# A nanobody interface on a putative GntR family regulator

The binder covered a mostly helical surface, part nonpolar and part charged, on a putative GntR family transcriptional regulator from the Rhizobium/Agrobacterium group. All structures and binding outcomes were computed, and none was measured.

Target sequence: MLDQSSPLSHLSLQPEGKNAFAFKRLKRALITCELAPADAVSEGEISERFGLGRAAVRNALARLEVEGFISPIPRNGWQVAPITGAAIGDILEARNLVQPQLATGVFTPEELANLRGVASQLDALIDRAETEAVLASRALDRSFLTLLAKPRGEIVVQWLNSALDHSARLLSYFEGSHPNYIPSSHTALVDLLENGDGAAAKGLLLDDLRRFREYIVDRMLRSKTFTSAFPQVAAATRMSEQPSINPSTASKILVGPSNSKKKGNEQ

Starting nanobody (VHH), numbered sequentially along its chain: QLQLVESGGGLVQAGGSMRLSCAASGTIDDYTFGWHRQAPGKQRELVAKINDPNPKADDSVKGRFTISRDNTKNTVYLQMNSLKVEDTAVYYCAAIDIDGNFPIYWGQGTQVTVSS

Structure prediction before any mutation:
Amino acid sequence: MLDQSSPLSHLSLQPEGKNAFAFKRLKRALITCELAPADAVSEGEISERFGLGRAAVRNALARLEVEGFISPIPRNGWQVAPITGAAIGDILEARNLVQPQLATGVFTPEELANLRGVASQLDALIDRAETEAVLASRALDRSFLTLLAKPRGEIVVQWLNSALDHSARLLSYFEGSHPNYIPSSHTALVDLLENGDGAAAKGLLLDDLRRFREYIVDRMLRSKTFTSAFPQVAAATRMSEQPSINPSTASKILVGPSNSKKKGNEQ
Amino acid sequence: QLQLVESGGGLVQAGGSMRLSCAASGTIDDYTFGWHRQAPGKQRELVAKINDPNPKADDSVKGRFTISRDNTKNTVYLQMNSLKVEDTAVYYCAAIDIDGNFPIYWGQGTQVTVSS
């Protein structure tokens, strides 16, 4: 057993330490898309790739299934949760239900001072475009939202964190190594909270979520994954019976290329 | 389910202008719209998008193309100015429903041909 005074003591060989380490490592891999959406993976592959014990991997994957990042598949393995339009819609709906309501609480002067402190730190980074500054600004935005949620209780904080974890995965997926989404300033929001104007503060949080949604939709419209099903696959699929683009309502019929409309699409 | 019909394409000389229209079968208030184009042998690419009221053109056509929408007529427009031969493509209107499951609906496309 490692000495408790060692820098590595919290990474000890104890089962709880191995399980916690495996969970954090694999959650990071899922959120950063190191484990890619829709991939099928086995416990053995993950154990070998990440240098983790099989029991710790199994424990971590069971927890990550509960969090919605991965699901078991019949033979022996796991599927990383796909990023579909429905999944994106679920994440954005969860944020719309929780996040704007955080502004309607009553805040102590100490809570408001803490919120303003984080908002000021965020403002120092917002005009910087380098990767480290963008990522730091997102971490500060998350800290701000967490402080905003704390007066509502631990269950609300957990709901917010789940939605934010999945949102971070969407950003990793669409941005790869080039983060571009910069959070909004929260200075005006704190001013409204200090004046007791929770309704206007809620409006600013709704605007933030609209901005995030618009960014994700822009990424979807530029993504080959989300736009490639239309020309040939969607037309052929419409002839065969199963819609592949719209899971909720009736599918549209897509025809091949060309301004001449019906000509040239025999596929 | 939203149906989209593009119109306004055709032949135009380089340097000229053209306006494309995308008529929707229902109300468009809850949709983000994009205009995409696909040249022969190329991948489909986004050239402009609009979410109410924020139009944005892609950098490749910035300053030349403008997207706009008229929610009372359920129609989206693409104004194309200073057209170049390389703008020759089939232009597609796309709508994404920002409520529910984020499906993408496409029109059939309209051909734009820019002659030198």

In the starting model, the binder's CDR3 loop lay between target residues Gly85 to Leu92 and a helix bearing Arg213, Val217 and Met220. CDR1, CDR2 and the framework also met that helix, and the framework reached as far as target Phe230. Each variant was made from the best design so far, called the baseline, and compared with it.

## CDR2 and the CDR3 loop

The first variant was D29S/N51S/P53D. Binder Asn51 had packed against target Glu214 and hydrogen-bonded to it, while Asp29 in CDR1 and Pro53 in CDR2 had no lasting contacts. Predicted binding after these substitutions was better than that of the baseline, and all three were carried forward. The binder shifted, with Ser51 only grazing Glu214 and neither Ser29 nor Asp53 finding a steady partner, so the contacts did not explain the gain.

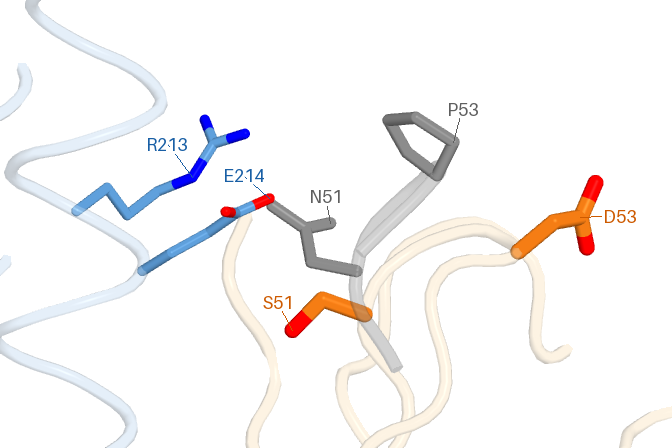
N51S and P53D near target Arg213 and Glu214, with old side chains gray, new ones orange and target residues blue. Each close-up shows one of several predicted models, with close polar atoms joined by dashes; some don't hold up in repeat predictions, and the text doesn't count them.

I98L/N101Y/Y105G changed CDR3, where Ile98 had rested on target Arg213, Asn101 had packed against target Ala86 with a hydrogen bond between their backbones, and Tyr105 had no regular partner. Relative to the baseline, the substitutions greatly weakened the predicted association. No reliable pose emerged. A bulky tyrosine may have disturbed the backbone pairing, but no single substitution could be blamed.

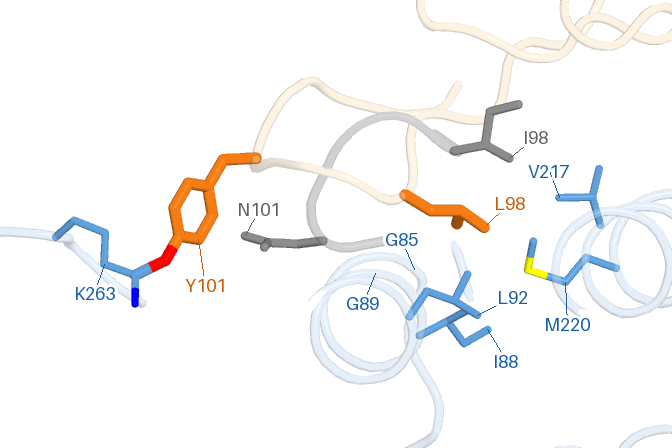
I98L and N101Y with target Gly85, Ile88, Gly89, Leu92, Val217, Met220 and Lys263.

G100P/Y105F replaced binder Gly100, which had brushed target Gly89, and the unengaged Tyr105. Against the target, this variant was predicted to perform far worse than the baseline. Pro100 still brushed Gly89 and Phe105 stayed unengaged, but the binder moved and its Phe102 lost target Arg213 and Val217. Proline restricts the backbone and may have distorted the loop, although it was not tested alone.

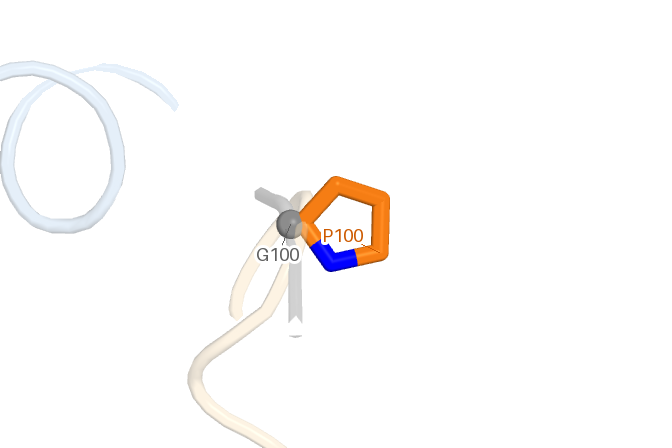
G100P in the binder, with no target residue near enough to be drawn.

D52G/N101G/F102R removed binder Asp52 from beside the like-charged target Glu214 and altered Asn101, the partner of target Ala86. It also replaced Phe102, whose ring had sat in a pocket of target Gly85, Ile88, Gly89, Leu92, Arg213, Val217 and Met220. Compared with the baseline, the combination produced looser modelled binding. In the shifted pose, Gly52 and Arg102 held no steady contacts, and Gly101 only skimmed target Gly85 and Ala86. The largely nonpolar pocket probably suited arginine poorly. Binder Ile98 gained contact with target Ile88, Leu92 and Val217, perhaps compensating in part.

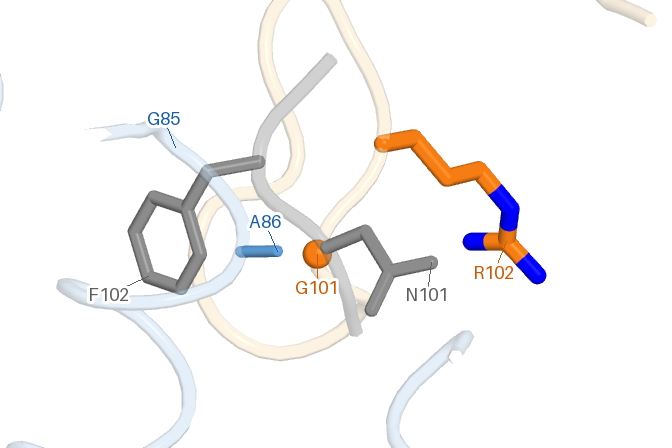
F102R and N101G beside target Gly85 and Ala86, with the old binder laid onto the new pose.

S51K/F102R/I104A changed the same pocket residue, together with binder Ser51, lightly touching target Glu214, and Ile104, packed against target Phe226. With these applied, predicted binding was sharply reduced. The binder could not be placed with confidence, plausibly because it had lost two hydrophobic contacts at once, though Lys51 may also have contributed.

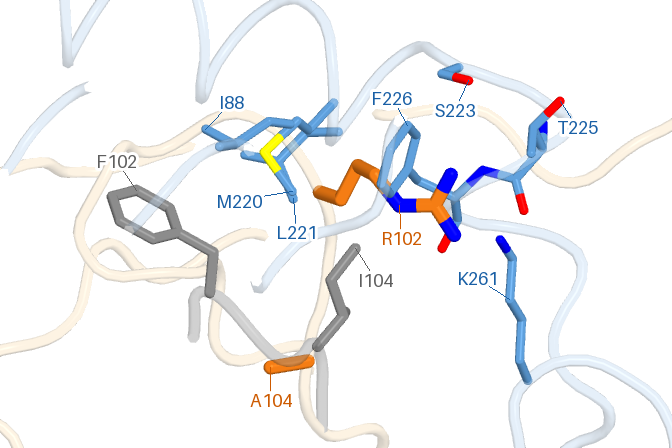
F102R and I104A on the earlier pose, among target residues including Ile88, Met220, Leu221 and Phe226.

## Along the target helix

I98T alone put a smaller, more polar side chain where binder Ile98 had leaned on target Arg213. Computed binding after I98T was on par with that of the baseline, which was retained. The pose shifted, and Thr98 made only glancing contact with target Arg213 and Val217. Close packing at this position therefore appeared dispensable.

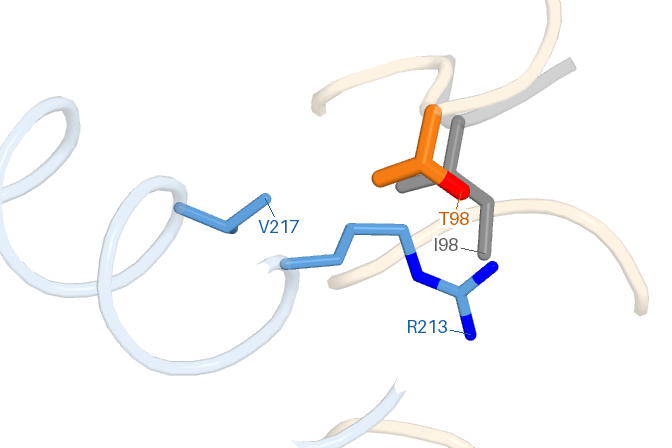
I98T beside target Arg213 and Val217, with the old binder laid onto the new pose.

T32N/D58S altered binder Thr32, which had packed against target Val217, and Asp58, which had formed a salt bridge with target Arg222. Relative to the baseline, the pair severely weakened the modelled association. No dependable pose was found. Asparagine lacks threonine's methyl group and serine lacks aspartate's charge, so either loss, or both, could have been responsible.

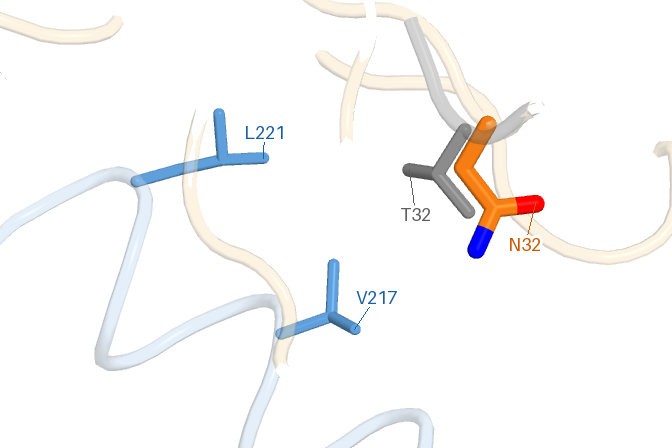
T32N on the earlier pose, beside target Val217 and Leu221.

I96W enlarged binder Ile96, which had touched target Met220 in the starting design and lay against Leu221 in the baseline. This variant was predicted to perform much worse than the baseline. Its placement was uncertain, possibly because the indole ring could not fit against the helix.

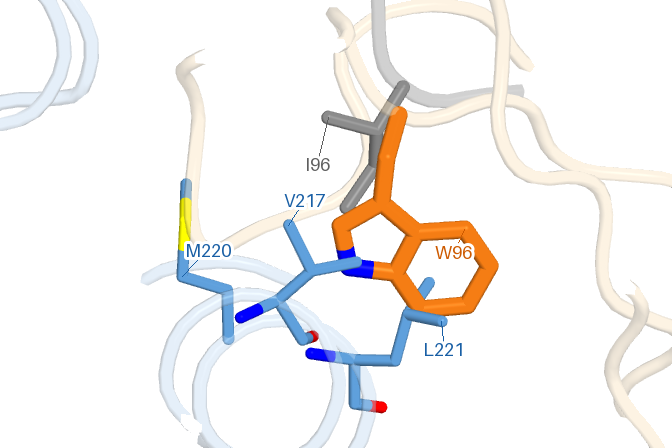
I96W on the earlier pose, beside target Val217, Met220 and Leu221.

## CDR3 and the charged rim

P103F replaced a CDR3 proline that had made no sustained contact with the target. Compared with the baseline, it produced tighter predicted binding and was carried forward. The pose shifted, and Phe103 settled against target Leu254. That contact may have helped, but the gain could also have come from lifting proline's constraint on the backbone next to binder Phe102.

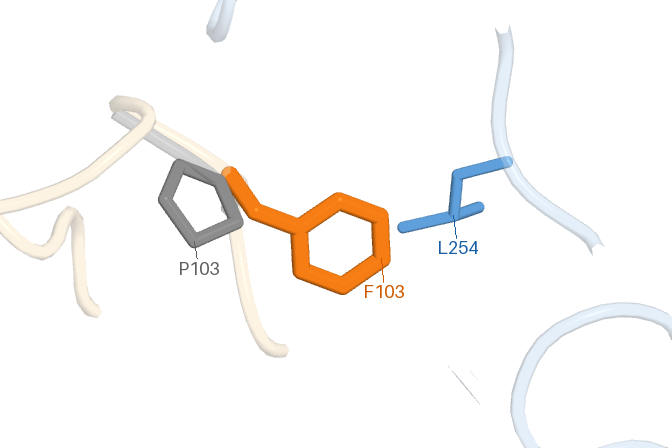
P103F beside target Leu254, with the old binder laid onto the new pose.

I96F/G100T/F102K changed binder Ile96 on target Leu221, Gly100 at the fringe of target Gly89 and Lys261, and Phe102 in the pocket. With these applied, binding was expected to be greatly reduced. No credible pose resulted. Crowding at position 96 and a charge in the nonpolar pocket were both plausible causes, and they could not be separated.

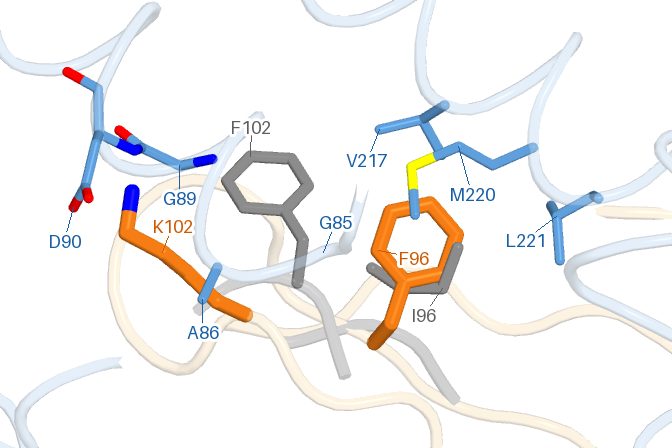
F102K and I96F on the earlier pose, among target residues including Gly85, Gly89, Val217, Met220 and Leu221.

S51L/F102R paired arginine at the pocket position with leucine in place of binder Ser51, which had grazed target Glu214. Predicted binding afterward was far worse than that of the baseline. The model gave no trustworthy placement. Loss of the aromatic ring was the likelier cause, although a nonpolar leucine beside the glutamate may have added to it.

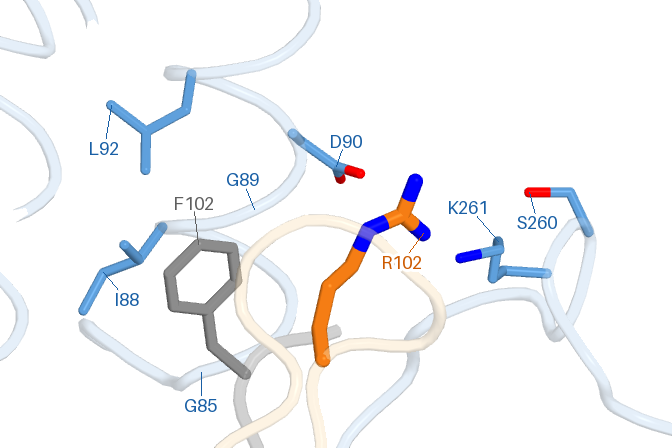
F102R on the earlier pose, among target residues including Gly85, Ile88, Gly89, Asp90 and Leu92.

N54G/D99E changed binder Asn54, which had no stable partner, and Asp99, which had just reached target Lys261. Relative to the baseline, the pair strengthened the predicted association, and both substitutions were kept. Gly54 stayed unengaged, while Glu99 formed a salt bridge with target Arg213. In the shifted pose, binder Asp52 also paired with Arg213, and binder Asp53 paired with target Arg210 despite approaching the like-charged Glu214. Glutamate's longer reach and glycine's flexibility may both have helped these acidic residues meet the arginines.

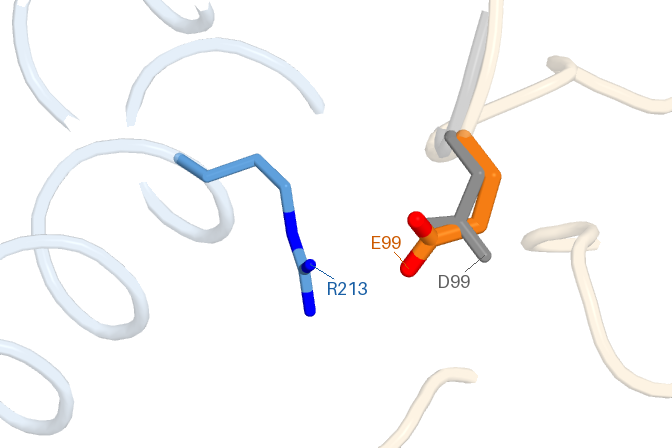
D99E beside target Arg213, with the old binder laid onto the new pose.

## In and around the pocket

N101D/F103P placed a charge at binder Asn101, the partner of target Ala86, and restored proline at Phe103, which by then only brushed target Gly264. This variant was predicted to perform worse than the baseline. Asp101 kept both the backbone hydrogen bond and the packing with Ala86, and Pro103 had no steady contact. However, the pose shifted and binder Phe102 lost target Ile88. The result was consistent with proline hindering the neighbouring ring, though the added charge could not be excluded.

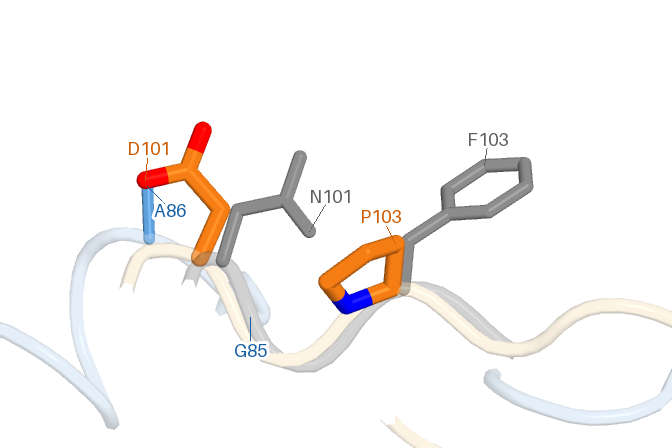
N101D and F103P with target Gly85 and Ala86, with the old binder laid onto the new pose.

F103Q exchanged the same phenylalanine, in marginal contact with target Gly264, for a polar residue. It produced modelled binding roughly equivalent to the baseline's and was not adopted. The binder shifted, and Gln103 made no lasting contact. This suggested that avoiding proline mattered more here than supplying an aromatic ring.

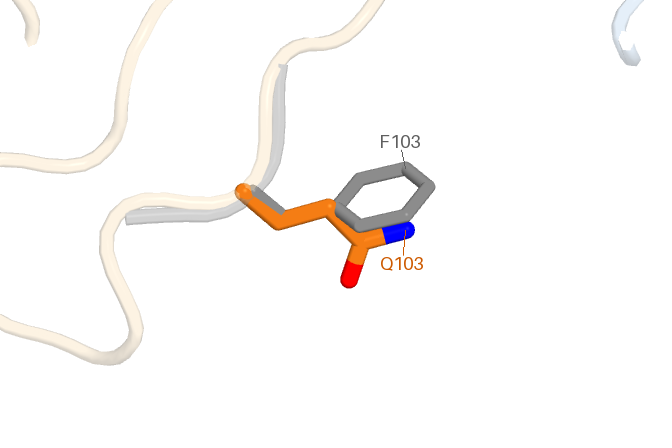
F103Q, with the old binder laid onto the new pose and no target residue near enough to be drawn.

I96G removed the binder side chain that had rested on target Leu221. With it applied, predicted binding was heavily reduced. No pose could be assigned with confidence. Glycine probably left a gap or loosened the loop, and together with I96W the result pointed to a need for a medium-sized hydrophobic residue.

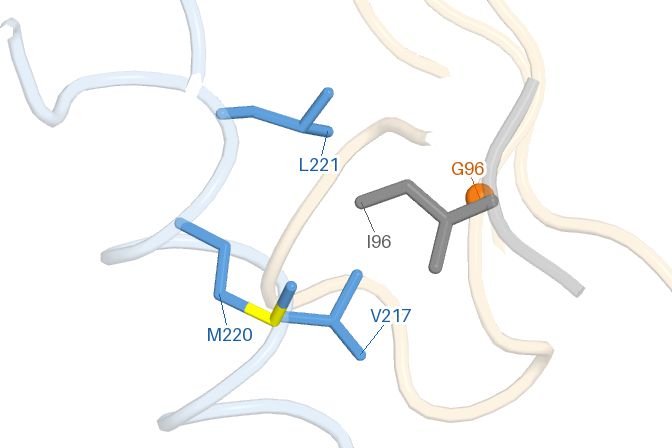
I96G on the earlier pose, beside target Val217, Met220 and Leu221.

G100Q added a side chain to binder Gly100, which had skimmed target Gly89. Computed binding after G100Q was about level with that of the baseline, so glycine stayed. Gln100 kept the same faint contact in a shifted pose. The position evidently had room for a flexible side chain, which made bulk an unlikely explanation for the G100P/Y105F result.

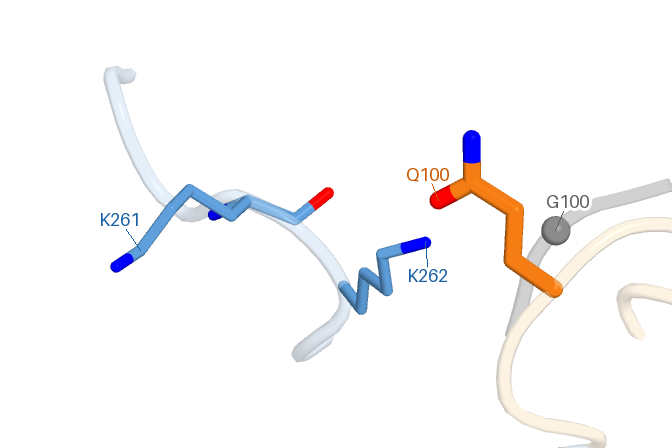
G100Q near target Lys261 and Lys262.

F102P changed only the binder residue that had spanned the pocket from target Ile88 and Leu92 to Val217 and Met220. Relative to the baseline, it weakened the predicted association. Pro102 reached only target Gly85 and Ala86. As the binder moved, its Asn101 lost the backbone bond to Ala86, its Ile96 left target Leu221, and its Lys49 switched salt bridges from target Asp218 to Glu214. New packing of binder Asp53 on Glu214 and binder Ile98 on Gly85 did not make up the difference. Proline was probably too small to fill the pocket and may also have reshaped the loop.

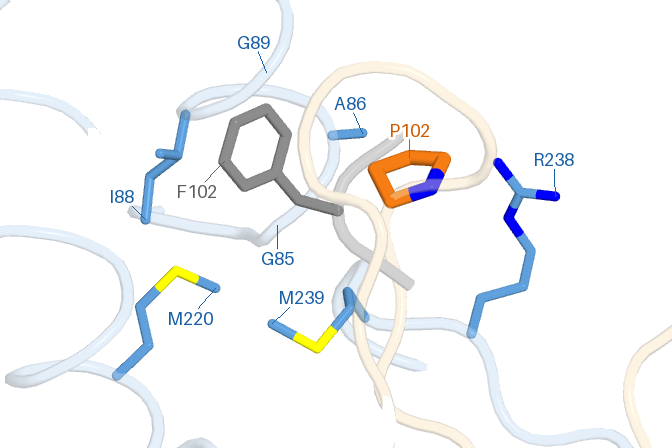
F102P among target residues including Gly85, Ala86, Ile88, Gly89 and Met220.

## The whole interface

The best design overall carried D29S/N51S/P53D/N54G/D99E/P103F and was predicted to bind far better than the starting nanobody, with a confidently modelled interface.

Final sequence: QLQLVESGGGLVQAGGSMRLSCAASGTISDYTFGWHRQAPGKQRELVAKISDDGPKADDSVKGRFTISRDNTKNTVYLQMNSLKVEDTAVYYCAAIDIEGNFFIYWGQGTQVTVSS

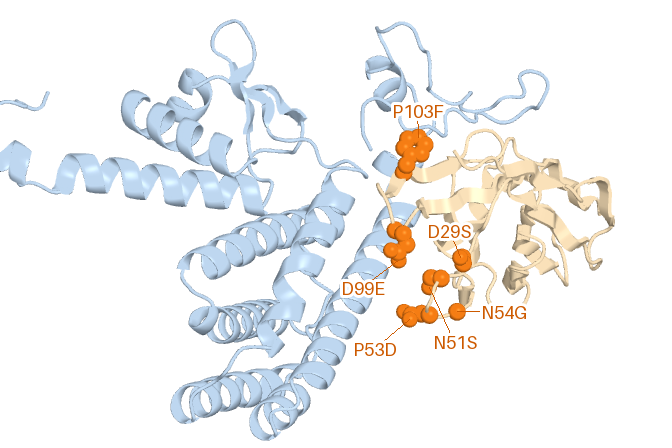
The final complex, with the target pale blue, the binder pale orange and side chains that differ from the start as orange spheres.

The predictions favored a hydrophobic center, with binder Phe102 filling the pocket and a medium-sized aliphatic residue, Ile96, against target Leu221. Around it, they favored acidic binder residues at positions 52, 53 and 99, facing target Arg210 and Arg213.

The best design also kept binder Asn101 backbone-bonded to target Ala86, Thr32 on target Val217, Ile104 on target Phe226, and salt bridges from Lys49 and Asp58 to target Asp218 and Arg222, respectively. Framework His36, Leu46 and Trp106 covered target Leu221, Arg222 and Thr227. The individual contributions of these contacts were not isolated.

Binder position 98 tolerated threonine, and positions 100 and 103 tolerated glutamine. The predictions disfavored a much larger or smaller residue at 96 and proline at 102 or 103. On the evidence of combined substitutions only, they also disfavored a positive charge at 102, proline at 100, and the joint loss of Thr32 and Asp58.